# Reading an antibody interface on the toxin RelE

A phenylalanine on a strand of the bacterial addiction module toxin RelE offers our starting antibody Fv two kinds of contact: a ring to pack against and a backbone to hydrogen-bond with. Every structure and binding effect here comes from computed models, and none is measured.

Target: MSLPVFFLPEAETDLRDAQAWYDSRAFGLGDRFFAAVDGTVMRIGESPLQFPLVHTNSRRALVRRFPYALYFRVEAAAVFMIACAHTSRDPSRWQSRT

Starting Fv: VH: QVQLQESGPGLVKPSETLSLTCTVSGFSVSDYWLHWVRQAPGKGLEWLGVIFNDGRTFYNTPFTSRLTISVDTSKNQFSLKLSSVTAADTAVYYCARLYDHYLDHWGQGTLVTVSS VL: EIVLTQSPDFQSVTPKEKVTITCRASQSVFRNIHWYQQKPDQSPKLLIKHASTLHSGIPSRFSGSGSGTDFTLTINSLEAEDAATYYCQQSYSFLSTFGQGTKLEIK

Predicted structure:
Amino acid sequence: MSLPVFFLPEAETDLRDAQAWYDSRAFGLGDRFFAAVDGTVMRIGESPLQFPLVHTNSRRALVRRFPYALYFRVEAAAVFMIACAHTSRDPSRWQSRT
Amino acid sequence: QVQLQESGPGLVKPSETLSLTCTVSGFSVSDYWLHWVRQAPGKGLEWLGVIFNDGRTFYNTPFTSRLTISVDTSKNQFSLKLSSVTAADTAVYYCARLYDHYLDHWGQGTLVTVSS
Amino acid sequence: EIVLTQSPDFQSVTPKEKVTITCRASQSVFRNIHWYQQKPDQSPKLLIKHASTLHSGIPSRFSGSGSGTDFTLTINSLEAEDAATYYCQQSYSFLSTFGQGTKLEIK
């Protein structure tokens, strides 16, 4: 089952902030982070239900080689990306997002 | 063959409600996300809003208080209502179908002029 | 809001020339950029999807490239019928936006 993936505004901000942080650490690191996220987003769109439920209707996919996870909701016609957060962070920061 | 066709009055008076209908064939309005886009004369494309196949609607921020998009499954149609129009709402209005991430089919457009 | 800025706004072109149009997003949008062609008095028509994938029935002289924030539409050998306005669209958000348009005219 393949579904288009759309980002909620808060998830857009999460990604922008994380990429900017990695850019500040080393040249090219933000681009590598974004590419890793892109690869994970593609896998989510291809087979969204292979990822485990971690809160009500939210699923989690780990970003390869980075300590971040993508959180998303699967609906009949699309996947909605709810958050992108560091894996050590308190999950309550995004769990109120719908 | 997938087709979309806009219809409605070509002239609307200021402060009244602009009302348009998109009639579709070759697919069911309940199977796709459906969009309205407009284009003022000589200007670019402006996205207005979308209705999901489950009936939820989302509107471009400037239009949230004035825009209503709805669907009539029995007639295979969806509609746009824009209240409190001014001359700035004069435009060609397009309906379009979302497939995947992109608008793969568009209606031919209908010009609506807001004038006294 | 994700703003798409196209360049140039307008270009006079000669048939057989290679034409390049750019679209810059205000933040990274992966490859969620689609290109549309609009000829005078016609509705927009999809040309390129997902930044670089040619839509069915579109001539191979059209191509797209880019990811992240910077995207390019290329017409490799311009035909007279390619005189039109071109728009990029982002679908990273379901609250979609369009670039302001690039108008190509034949010299």

HC and LC mark the antibody's heavy and light chains, each numbered sequentially, and residues without a prefix belong to RelE. That phenylalanine is F7, initially contacted by LC F30 and LC Y92. Each variant is built on the baseline, the best design so far, and compared with it.

## LC Y92F + LC F94I

Q: With LC Y92F + LC F94I, is binding tightened or loosened?

A: Greatly tightened, the models predict, and this becomes the baseline. Without its hydroxyl, LC F92 keeps the backbone hydrogen bond to F7 and adds packing against L15. LC I94 gives up F80, retains F6 and L8, and forms a second backbone bond to F7. Better backbone pairing may outweigh losses such as the salt bridge from HC R56 to E75, though neither substitution can be credited alone.

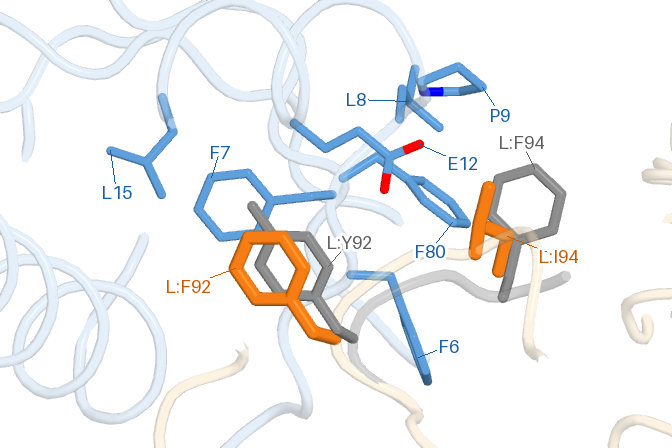
LC Y92F + LC F94I near F6, F7, L8 and L15, with old side chains gray, new ones orange and target residues blue. Throughout, dashed lines are the polar contacts of just the one model drawn; the text counts only contacts that most of the models share.

## LC L95T

Q: If we make LC L95T, do we lose affinity?

A: Yes, predicted affinity falls. The leucine rests against P9, whereas threonine only grazes P9 and E12. The shorter, more polar side chain probably sacrifices a useful hydrophobic contact, so leucine stays.

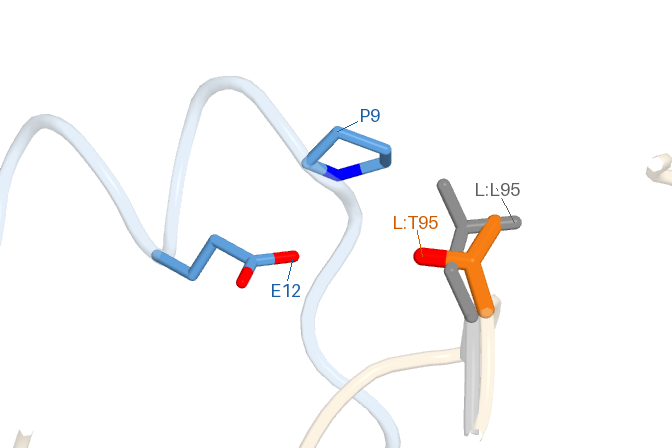
LC L95T beside P9 and E12.

## HC D100E + LC F30W

Q: Would swapping the baseline for HC D100E + LC F30W improve our hit?

A: No, it is a large predicted setback. LC F30 touches F7, F34, V37, D38 and V41, but tryptophan keeps only the last two, suggesting that it fits this surface poorly. Either acid at HC 100 merely brushes P4 and F6, making the tryptophan the likelier cause.

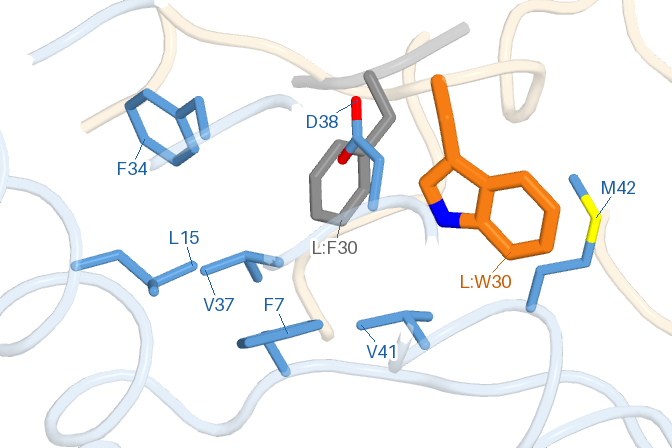
LC F30W among F7, F34, V37, D38 and V41.

## HC W33F

Q: Does HC W33F tighten or loosen binding?

A: Seemingly neither, by prediction, and we keep tryptophan. The smaller ring in this first heavy-chain loop holds A77 and A78 while trading F6 for F80. HC L98 picks up F6, which may compensate.

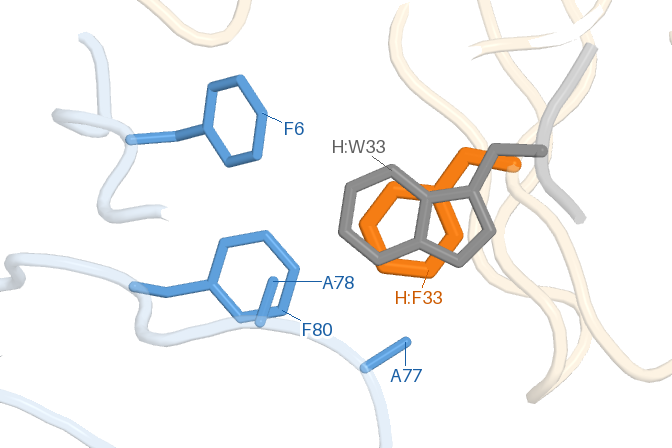
HC W33F with F6, A77, A78 and F80.

## LC S91D + LC S93T

Q: Do we lose affinity with LC S91D + LC S93T?

A: Yes, computed affinity falls sharply. In the baseline, LC S91 lies at the edge of F6 and LC S93 hydrogen-bonds to E12. A charge near that ring could be costly, but the variant cannot be placed reliably, so contacts cannot explain the result.

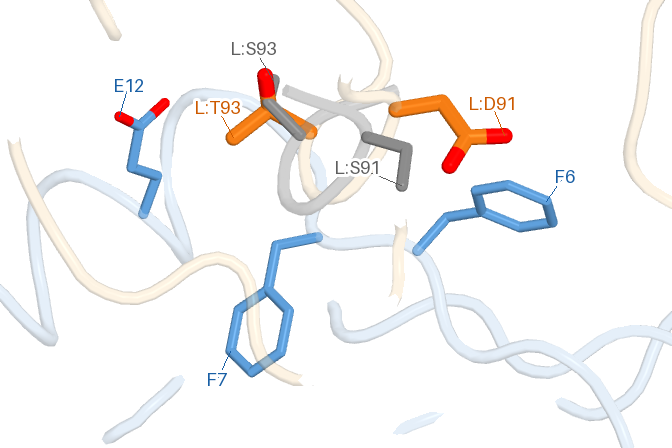
LC S91D + LC S93T with F6, F7 and E12.

## HC W33E + LC F30D

Q: Would HC W33E + LC F30D improve on the baseline?

A: No, the models predict a severe setback and settle on no dependable binding pose. Acids replace two rings, one against F6, A77 and A78, the other against the patch around F34 and D38. Lost hydrophobic packing and repulsion from D38 are plausible causes.

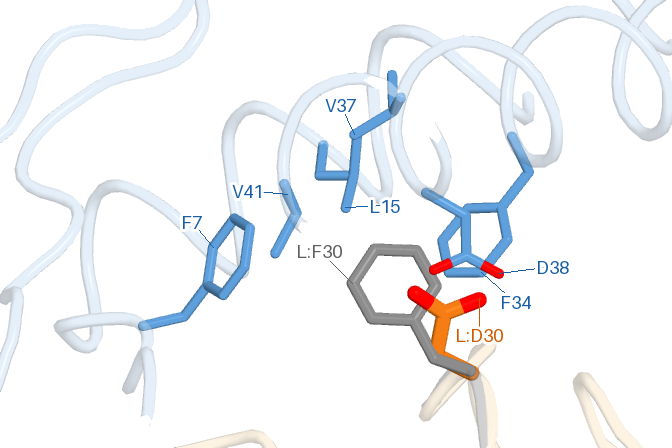
LC F30D, laid onto the earlier design's pose, near F7, F34 and D38.

## LC F30S

Q: With LC F30S, is binding tightened or loosened?

A: Tightened, by the look of the models, and serine joins the baseline. It lets go of F7, V37 and V41 but keeps F34 and hydrogen-bonds to D38. Meanwhile LC F92 reaches F34, and HC R56 regains its salt bridge with E75. The carboxylate of D38 may prefer a small hydrogen-bond donor to a ring.

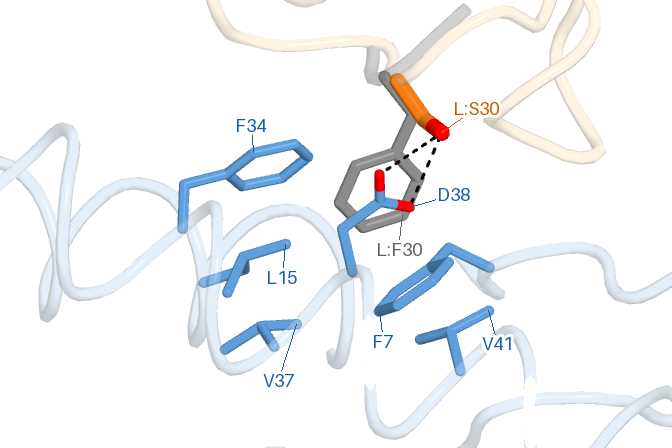
LC F30S facing F7, F34, V37 and D38.

## LC S30D + LC S93Y

Q: If we make LC S30D + LC S93Y, do we lose affinity?

A: Yes, modelled affinity drops, and the pair is set aside. LC D30 replaces the hydrogen bond to D38 with a close approach between negative charges. LC Y93 exchanges a hydrogen bond to E12 for packing against F7 and E12. Repulsion is a reasonable suspect, although the two effects are mixed.

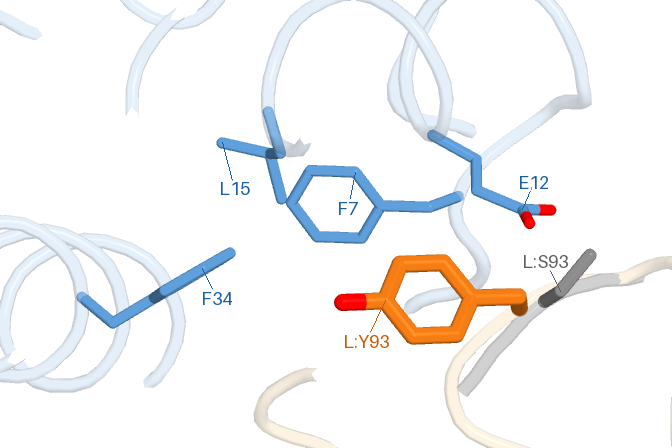
LC S93Y near F7, E12, L15 and F34.

## LC F92R

Q: Would moving to LC F92R improve our hit?

A: No, a setback is predicted. Arginine preserves the contacts with F7 and makes salt bridges to E12 and D38, but it loses L15 and F34, and LC S30 loses its bond to D38. The ion pairs apparently do not repay what they displace.

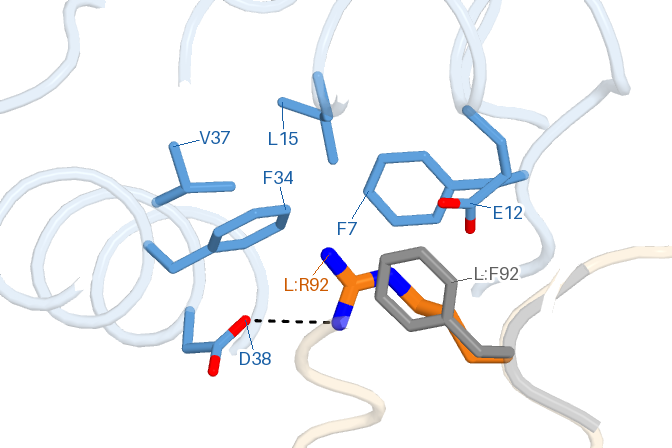
LC F92R among F7, E12, L15, F34 and D38.

## HC D54N + LC S93Y

Q: Does HC D54N + LC S93Y tighten or loosen binding?

A: It tightens predicted binding, and both substitutions enter the baseline. HC D54 has no stable contact, while the neutral asparagine hydrogen-bonds to E75 and lies against A76. HC W33 leaves F6 and F80 for P4, A77 and a bond to the A76 backbone. LC Y93 again packs against F7 and E12. Removing an acid near E75 plausibly helps, but the tyrosine, present in both a losing and a winning pair, has no separate verdict.

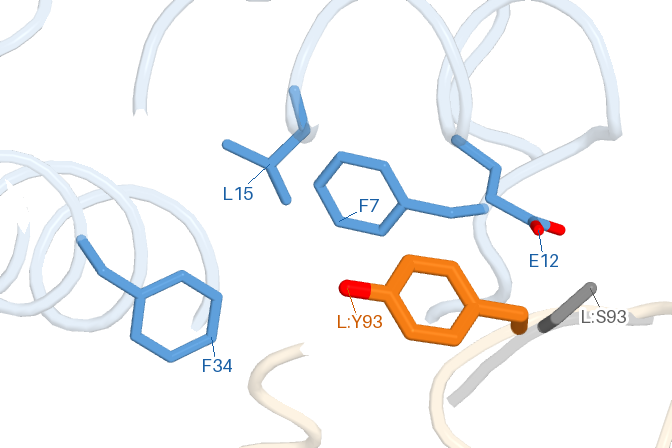
LC S93Y alongside F7, E12, L15 and F34.

## HC D100F

Q: If we make HC D100F, do we lose affinity?

A: No, predicted affinity is about the same, and the baseline stands. The aspartate in this third heavy-chain loop hardly reaches P4 and F6, while phenylalanine covers S2, L3 and P4. Packing so near the target's possibly mobile end may be worth little.

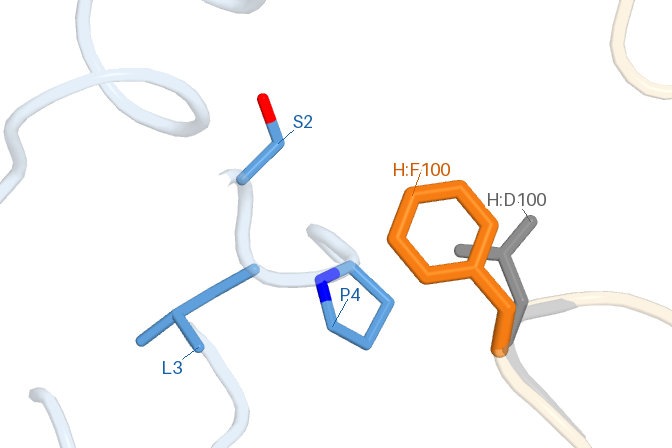
HC D100F beside S2, L3 and P4.

## LC S28D

Q: Would swapping in LC S28D improve our hit?

A: No, it is a lateral change in the models, so serine stays. Both side chains hydrogen-bond to Q19 and touch F34. The new charge sits close to the target's D31 without evident net cost.

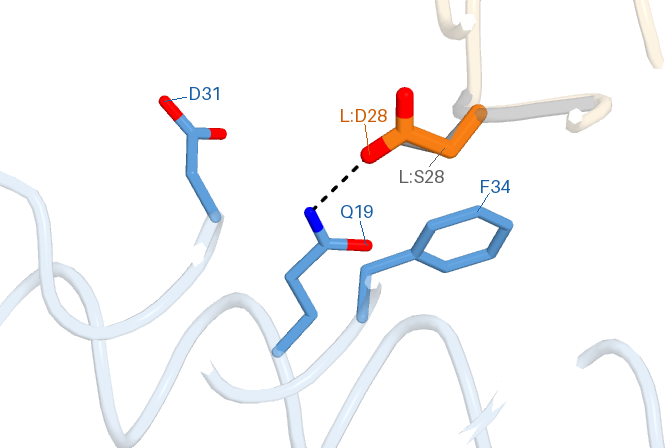
LC S28D with Q19, D31 and F34.

## HC D100E + HC H101S

Q: With HC D100E + HC H101S, is binding tightened or loosened?

A: Neither, as far as the prediction shows, and the baseline is unchanged. HC E100 remains peripheral, and HC S101 keeps F6 but drops P4. The hydrogen bonds from HC W33 to A76 and HC N54 to E75 also disappear, suggesting that neither is indispensable.

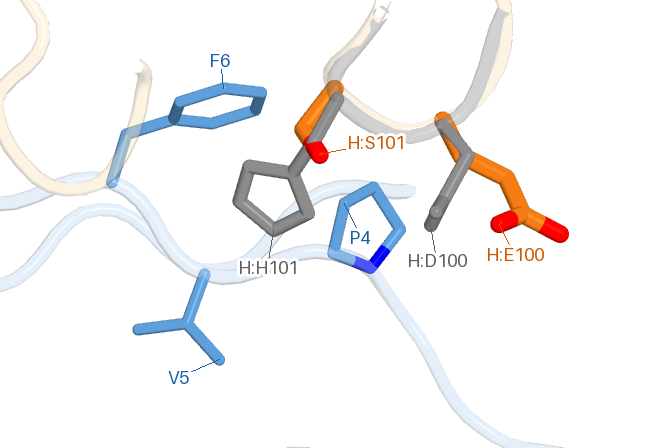
HC D100E + HC H101S near P4, V5 and F6.

## LC S28Y + LC I94L

Q: Do we lose affinity with LC S28Y + LC I94L?

A: Yes, it is expected to fall. LC Y28 hydrogen-bonds to D38 instead of Q19 and stays against F34, which LC S30 and LC F92 both lose. LC L94 keeps the backbone bond but loses isoleucine's packing against F7 and P9. Crowding by the ring, altered branching or both could be responsible.

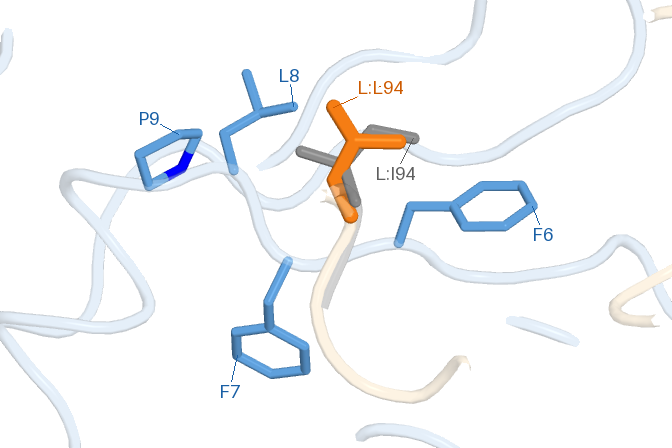
LC I94L along F6, F7, L8 and P9.

## LC Y93W

Q: Would swapping the baseline for LC Y93W improve our hit?

A: No, it is a large computed setback. Tryptophan keeps F7 and E12 and adds L15 and F34, yet HC W33, HC F52 and HC N54 all lose contacts with A76. The larger ring may shift the whole Fv, gaining locally at the heavy chain's expense.

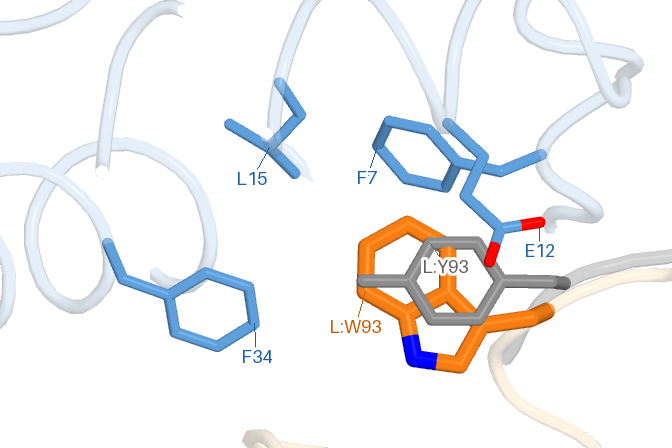
LC Y93W among F7, E12, L15 and F34.

## What RelE wants from a binder

The best design carries HC D54N + LC F30S + LC Y92F + LC S93Y + LC F94I and is predicted to bind far better than the start.

Final Fv: VH: QVQLQESGPGLVKPSETLSLTCTVSGFSVSDYWLHWVRQAPGKGLEWLGVIFNNGRTFYNTPFTSRLTISVDTSKNQFSLKLSSVTAADTAVYYCARLYDHYLDHWGQGTLVTVSS VL: EIVLTQSPDFQSVTPKEKVTITCRASQSVSRNIHWYQQKPDQSPKLLIKHASTLHSGIPSRFSGSGSGTDFTLTINSLEAEDAATYYCQQSFYILSTFGQGTKLEIK

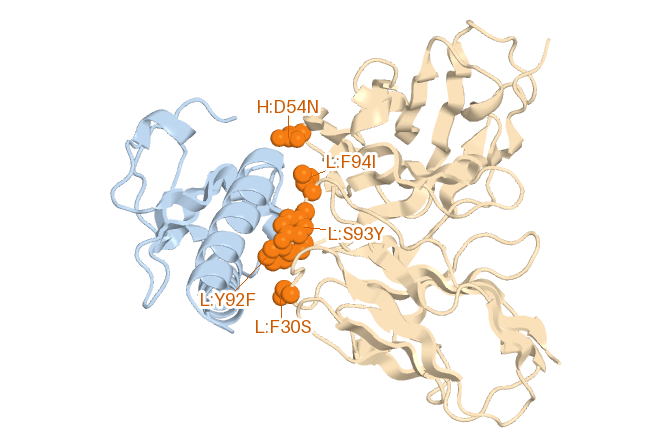
The final complex, with RelE pale blue, the Fv pale orange and side chains that differ from the start as orange spheres.

The predictions favor a third light-chain loop that pairs with the backbone of F7 and covers its neighbors: phenylalanine at LC 92, tyrosine at LC 93, isoleucine at LC 94 and leucine at LC 95. Along the helices, they favor a small, neutral donor at LC 30 for D38 and a partner for Q19 at LC 28, where serine and aspartate serve about equally.

On the heavy chain, the favored design has an aromatic ring at HC 33 against A77 and A78, with neutral HC N54 and positive HC R56 facing E75. HC 100 and HC 101 tolerate the substitutions tried.

The predictions argue against tryptophan at LC 93, arginine at LC 92 and threonine at LC 95. Paired variants also cast suspicion on tryptophan at LC 30 and on acids at LC 30, LC 91 and HC 33. Extra contacts alone are a poor guide here, so weigh each against the ones it displaces.